# Mutating a nanobody against a DUF427 protein

The target was a DUF427 domain-containing protein from Phyllobacteriaceae: MQPLAVNSAGRPGALTITPFDGAVTVRFSDAIIASSERAKVLYEEGHDPVFYIPFDDIYFEFLEKTNTTTRSSLKGTASYWRVQAVGGAADDFMWAYETPDTPALAIACHGAFDPDKARIDADPAEDKRHTPHIPE

The starting binder was a 120-residue nanobody: QVQLVESGGGLVQAGGSLRLSCAASGFISSIYSMNWFRRAPGKEREFVAAIYVGTGSTFYTDSVQGRFTISRDHAKNTVSLQMNSLRPEDTAVYYCAALTLRRNRAKLYWGQGTRVTVSA

Co-folded model of the target and the binder:
Amino acid sequence: MQPLAVNSAGRPGALTITPFDGAVTVRFSDAIIASSERAKVLYEEGHDPVFYIPFDDIYFEFLEKTNTTTRSSLKGTASYWRVQAVGGAADDFMWAYETPDTPALAIACHGAFDPDKARIDADPAEDKRHTPHIPE
Amino acid sequence: QVQLVESGGGLVQAGGSLRLSCAASGFISSIYSMNWFRRAPGKEREFVAAIYVGTGSTFYTDSVQGRFTISRDHAKNTVSLQMNSLRPEDTAVYYCAALTLRRNRAKLYWGQGTRVTVSA
């Protein structure tokens, strides 16, 4: 099941895209496929939240774009990539909206990963002291 | 398995202030962020503000930046939204939401909402 689209006849859900404060690492087998401190969380009515990682933080040498696409009434057309690494391969591992519709512009060229195929480790930022945490 | 209860909604004149509260219970150790969303009449639910539990960092939608302040009381597992300089367009049902992180998955839990009406 894709967490990306709702094609029901009912009212479309709202989208919200916010920064994730922390690091997200995506693995397949023992390979790191993506590692980012700039991930975003997409909130869509009726769906679990989804991490989106900018393409610049994705190791495309493990990924092959395929002919699979899906359509979301809110987000546009998603393209799909398979993963291939030492120890295995999986179809439909990552999807992205390369030219998203207006509600999803903030995730343009961000990849989302199938949590049944990828190991996604989200590590929230922590500051247990009173020290400022603003990036330089 | 996180329960959220909002309070503090009401009627206020434009330019006024209101403070919303949200109490969290259940498996609260998994909460990554506490959030406020709102649904204005005839509109879709939209994000308002977040506070990240680990850092205390905050994030606001543009239309409320500088007017709204989200804060968290660790001892009571509550989050508040101080809303200042209210405008009629802030009229909405306000929802508390908790984003939880568990093994490979993010999940979002919702409160029932509290109504805020800002009269001209």

The site spanned several target strands and their adjoining loops. The binder's CDR1 and CDR2 loops met target residues T18 to D21 and P124 to D127. Its CDR3 covered the target's Y43, P49 and F51 and reached P115 to I120, while its framework touched target T16, T18, Y43 and E45. Numbering is sequential along each chain and follows no antibody scheme.

Nothing here was measured; all structures and outcomes are predictions. Each variant was made from, and compared with, the best design so far, called the baseline.

1. With R105I, the binder was predicted to rank far below the baseline. In CDR3, the arginine had formed a salt bridge with target D116, rested against P115 and hydrogen-bonded to that proline's backbone. Isoleucine, which has no polar group on its side chain, found no lasting contact. The salt bridge between binder R45 and target E45 also disappeared.

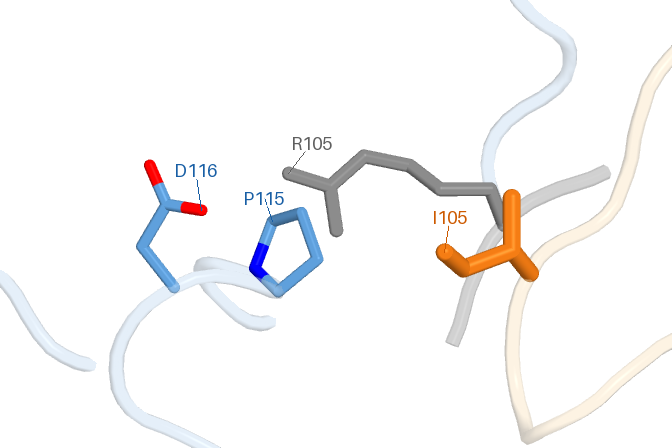
R105I beside target P115 and D116, with the old side chain in gray, the new one in orange and target residues in blue. Only one of the repeated predictions is pictured each time, with dashes for its possible hydrogen bonds; some don't hold up in repeat predictions, and the text doesn't count them.

2. The K107R complex was computed to hold together about as tightly as the baseline. The CDR3 lysine had only grazed target D48 and P49, whereas arginine settled against D48 in a salt bridge. Binder L101 also gained target A122, but losses elsewhere may have offset this: binder R45 parted from target E45, and binder F59 from target T18.

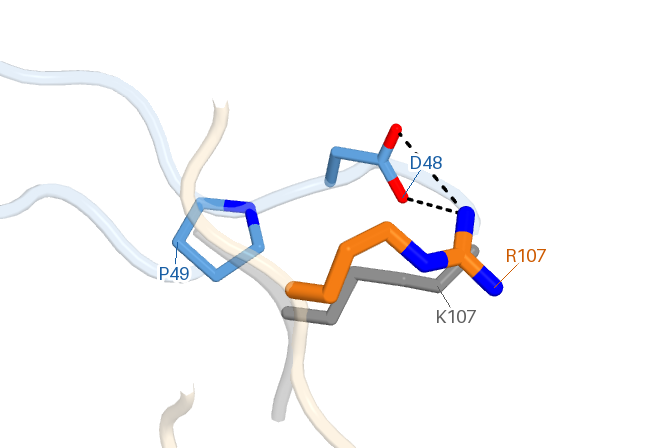
K107R with target D48 and P49.

3. The variant carrying Y52N and N104S engaged the target less strongly than the baseline in the prediction. In CDR2, Y52 had lain against target D21 and hydrogen-bonded to the P19 backbone; the shorter asparagine hardly reached D21. In CDR3, N104 had bonded to the backbones of target P115, A118 and I120, while serine held only I120. Binder F59 lost target T18 too. Either mutation could have caused the decline.

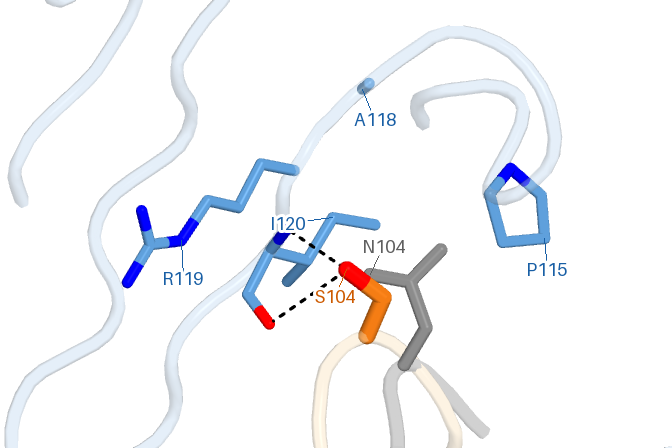
N104S with target P115, A118, R119 and I120.

4. The S33D variant was expected to show far weaker binding than the baseline. This CDR1 position only brushed target Y43 with either side chain, yet the binder shifted its pose, and its E44 met target R11. The direct contacts explain little, though a charge may be costly at a partly enclosed position with no partner.

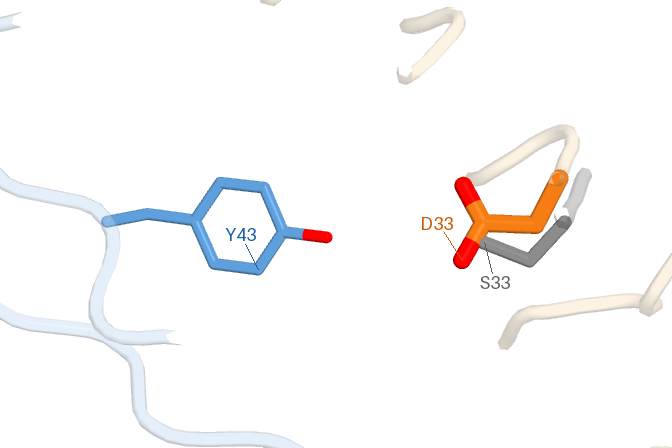
S33D with target Y43.

5. The predicted affinity of G54N came out about even with the baseline. The CDR2 glycine had made a backbone-to-backbone hydrogen bond with target D127. Asparagine gave that up and merely skimmed P124 to D127, while binder E44 picked up target R11. The bond therefore appeared dispensable.

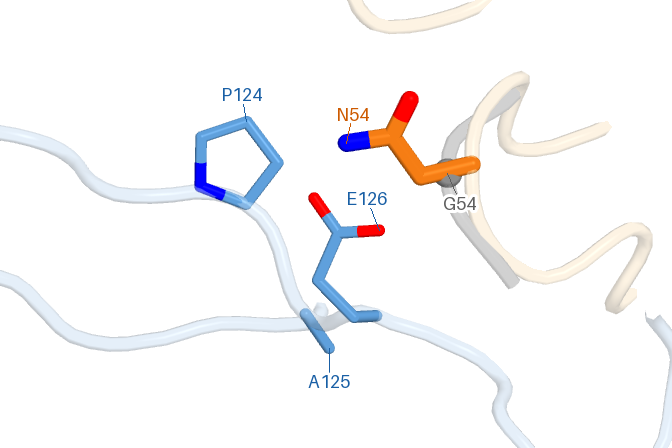
G54N with target P124, A125 and E126.

6. With Y32I and F59G, the modelled binder fell far below the baseline. In CDR1, isoleucine kept the tyrosine's contacts with target F20 and P124 and added F51, but lost D21 and the hydrogen bond to its backbone. In CDR2, glycine removed the ring that had covered target T18 and P19. The pose moved and CDR3 contacts rearranged. Losing aromatic surface plausibly hurt, though the effects of the mutations could not be separated.

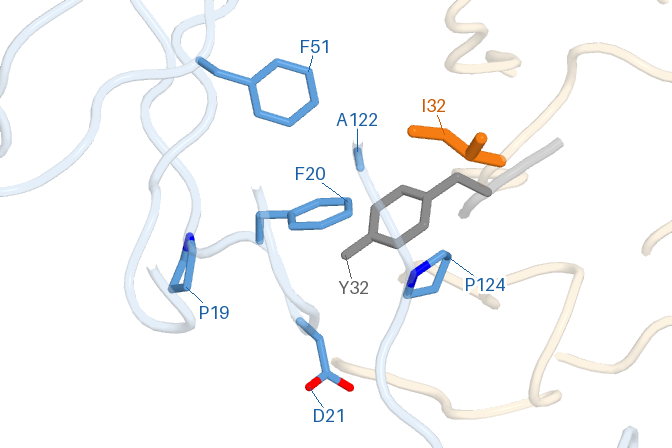
Y32I with target P19, F20, D21, F51, A122 and P124.

7. The R105S complex was predicted to be tighter than the baseline, and this variant became the new baseline. Serine gave up the arginine's hold on target P115 and D116, just as isoleucine had, so that loss alone cannot explain either result. Binder N104 traded packing against target I120 for a backbone-to-backbone hydrogen bond with it, and binder L101 lost target F51. A small polar residue may let this loop settle in a way that a branched hydrophobic one does not.

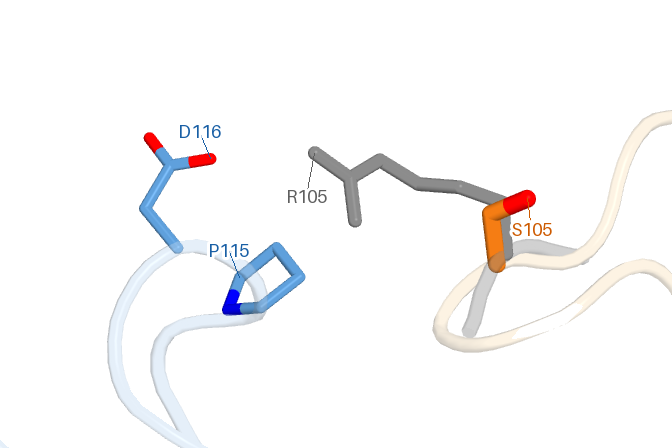
R105S with target P115 and D116.

8. The T55Q variant was computed to engage the target far less strongly than the baseline. The CDR2 threonine had hydrogen-bonded to target D21 while resting on A125 and E126. Glutamine kept that packing, reached D127 and bonded to the E126 backbone, but let go of D21. A short hydroxyl side chain seemed to suit that carboxylate better than a long, flexible amide.

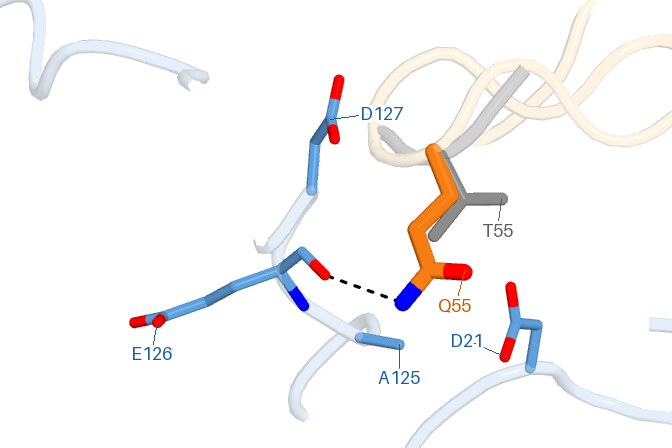
T55Q with target D21, A125, E126 and D127.

9. The variant with L99Q and L108D was expected to bind far more weakly than the baseline. Both CDR3 leucines had sat against target Y43 and P49. The variant could not be placed reliably, so its contacts are unknown. An amide and a carboxylate would probably be poor partners for those largely nonpolar rings, although neither was tried alone.

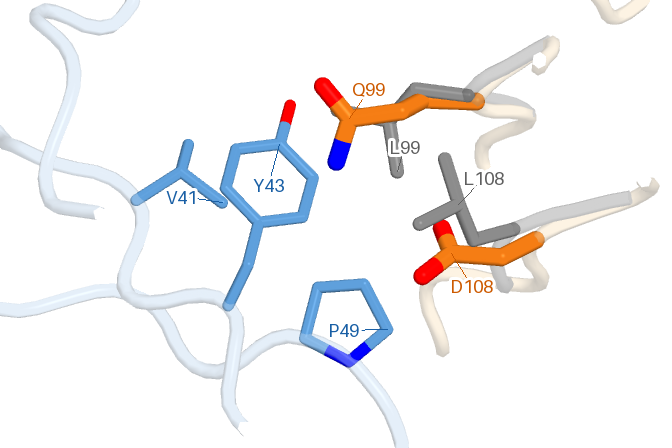
L99Q and L108D, laid onto the earlier design's pose, with target V41, Y43 and P49.

10. With S33L and N104M, predicted affinity came out far behind the baseline. Binder S33 had scarcely touched target Y43, while binder N104 had hydrogen-bonded to the target backbone at P115, A118 and I120. No dependable pose emerged. Methionine cannot replace the amide's hydrogen bonds, and leucine may have crowded position 33, but either explanation remains a guess.

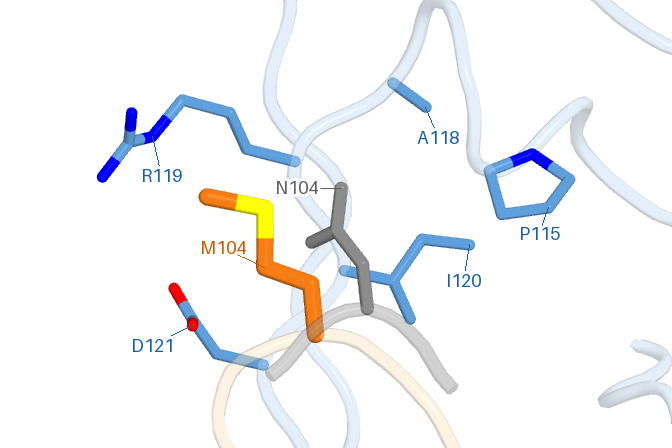
N104M with target P115 and A118 to D121.

11. With A106L, the binder was predicted to rank above the baseline, and the mutation was carried forward alongside R105S. The CDR3 alanine had touched target P49 and F51; leucine kept both and extended to V41 and V50. Covering more of this hydrophobic patch apparently outweighed the loss of binder Y32's packing against target D21 and binder N104's backbone-to-backbone bond with target I120.

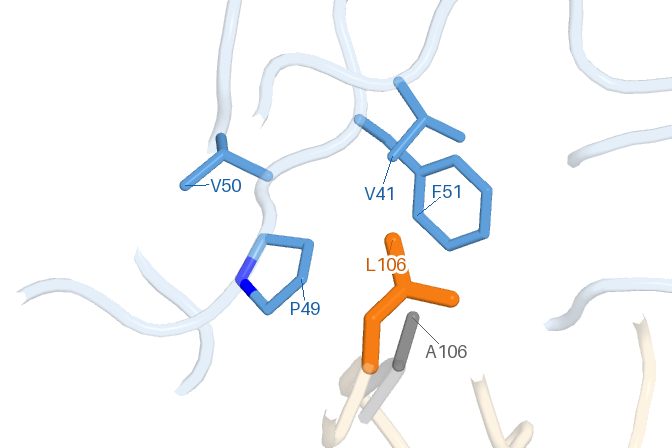
A106L with target V41, P49, V50 and F51.

12. The I28T complex was modelled as about as tight as the baseline, which stayed in place. Neither isoleucine nor the more polar threonine made a persistent contact from this CDR1 position, consistent with a side chain outside the interface.

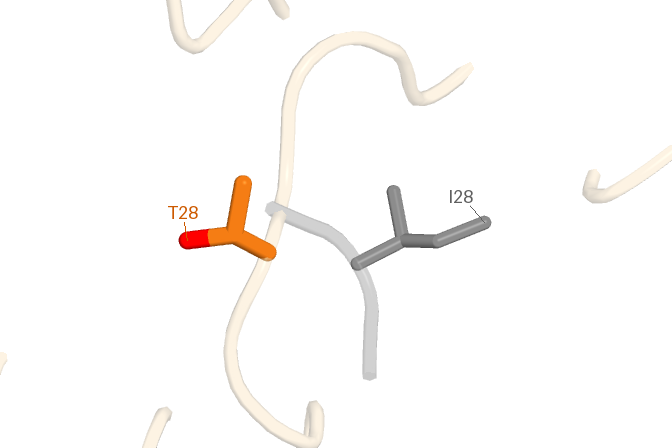
I28T, with the old binder laid onto the new pose and no target residue near enough to draw.

13. Y52N and N104S, now on top of R105S and A106L, gave a variant predicted to engage about as strongly as the baseline, and were not kept. Asparagine again lost the tyrosine's grip on target P19 and D21, and binder T55 lost its bond to D21. This time serine nestled against target P115 and I120 and bonded to the A118 and I120 backbones. That fuller fit in the altered CDR3 may explain the difference from variant 3.

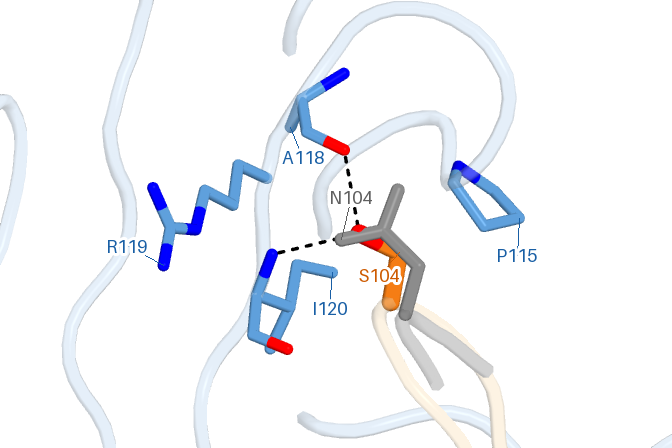
N104S among target P115, A118, R119 and I120.

14. The variant with I28T and N104S was expected to bind more strongly than the baseline, and replaced it. Position 28 still made no lasting contact. Serine kept hydrogen bonds to the target's A118 and I120 backbones, lost the one to P115, and lay against P115 and I120 instead of R119. Elsewhere, binder Y32 switched its hydrogen bond from the backbone of target D21 to that of A122, and binder E44 met target E45, while binder L99 and L101 lost target Y43 and P124, respectively. Since I28T alone had been neutral, N104S probably supplied the gain, which Y52N may have cancelled in variant 13.

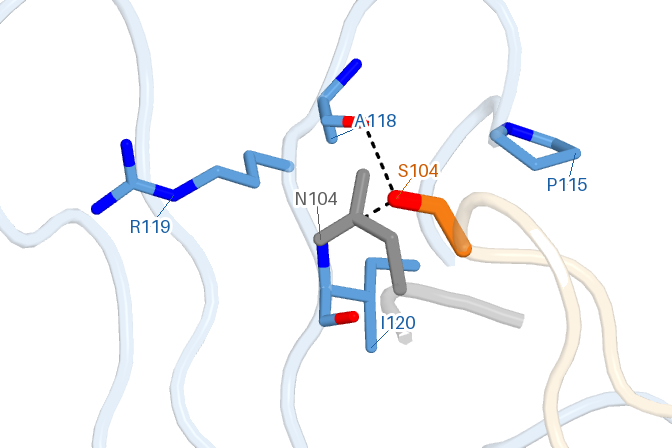
N104S beside target P115, A118, R119 and I120.

15. The computed affinity of G54D came out roughly level with the baseline, so glycine stayed. Aspartate exchanged the backbone bond with target D127 for contact with P124, and binder T55 slipped off target E126. As with G54N, the position seemed to tolerate a short polar side chain, even an acidic one near an acidic loop.

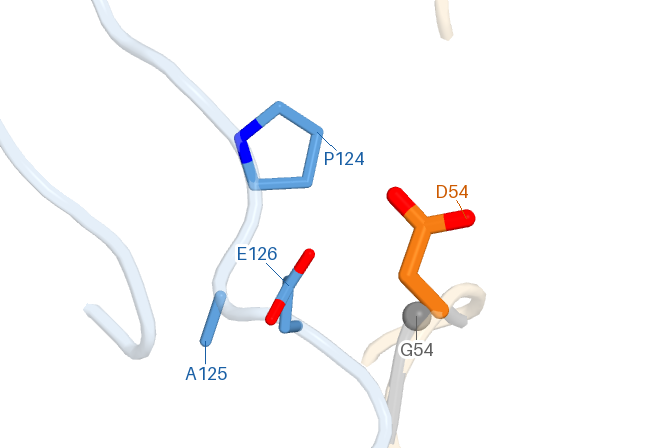
G54D with target P124, A125 and E126.

16. With R103G, the binder was predicted to rank far below the baseline. This CDR3 arginine had only glanced off target P115, glycine made no stable contact, and binder E44 gained target R11. Those changes do not account for the drop. Glycine may have loosened the loop, or the positive charge may have helped near a site rich in acidic residues.

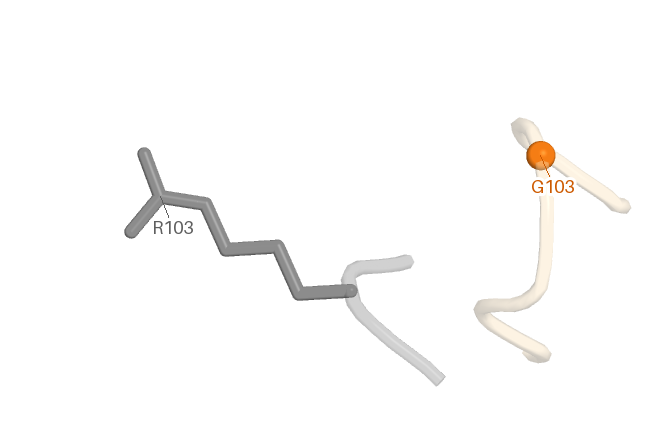
R103G, with the old binder laid onto the new pose and no target residue close enough to show.

17. The L106I complex was predicted to be far less tight than the baseline. Isoleucine retained target P49, V50 and F51 but, like the original alanine, missed V41. Binder Y32 returned from target A122 to D21, binder E44 moved from target E45 to A14, and binder L99 regained target Y43. The side chains are the same size, so shape probably mattered: leucine branches farther from the backbone, which may let it reach across the patch.

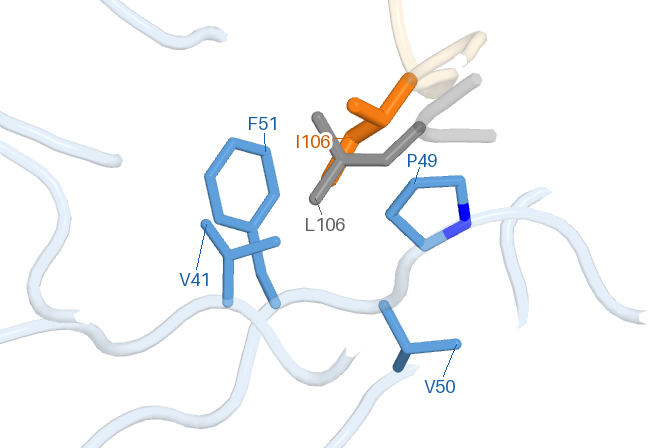
L106I with target V41, P49, V50 and F51.

The best design was variant 14, which carried I28T, N104S, R105S and A106L. It was predicted to bind far better than the starting nanobody, with a confidently modelled interface.

Its sequence was: QVQLVESGGGLVQAGGSLRLSCAASGFTSSIYSMNWFRRAPGKEREFVAAIYVGTGSTFYTDSVQGRFTISRDHAKNTVSLQMNSLRPEDTAVYYCAALTLRRSSLKLYWGQGTRVTVSA

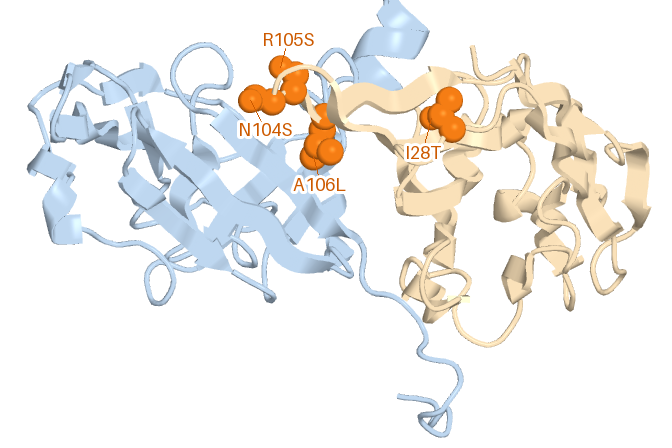
The final complex, with the target in pale blue, the binder in pale orange and the side chains that differ from the start as orange spheres.

For this target, the predictions favored a well-shaped hydrophobic surface on CDR3. Leucine at binder position 106 spanned target V41, P49, V50 and F51 and did better than alanine or isoleucine. Nearby, binder L99 and L108 together covered target P49 and Y43. Earlier in the loop, small polar residues were preferred: serine at 104 to hydrogen-bond with the target backbone at A118 and I120, at least alongside binder S105 and L106, and serine at 105, even at the cost of a salt bridge.

Around target T18 to D21, the favored design kept the binder's aromatic Y32, Y52 and F59, with the hydroxyls of binder T55 and S57 bonding to target D21. Binder F37 and F47 added framework packing, binder R39 and R45 paired with target E45, and binder K107 paired with target D48, although the framework residues and S57 were never varied. Binder positions 28, 54 and 107 tolerated the substitutions tried.

The predictions argued against aspartate at binder position 33, glutamine at 55, glycine at 103 and isoleucine at 105 or 106. They also disfavored making L99 and L108 polar together, removing the rings of Y32 and F59 together, and combining S33L with N104M. Overall, they favored leucines on the target's nonpolar patch and short hydroxyl side chains at D21 and along its exposed backbone.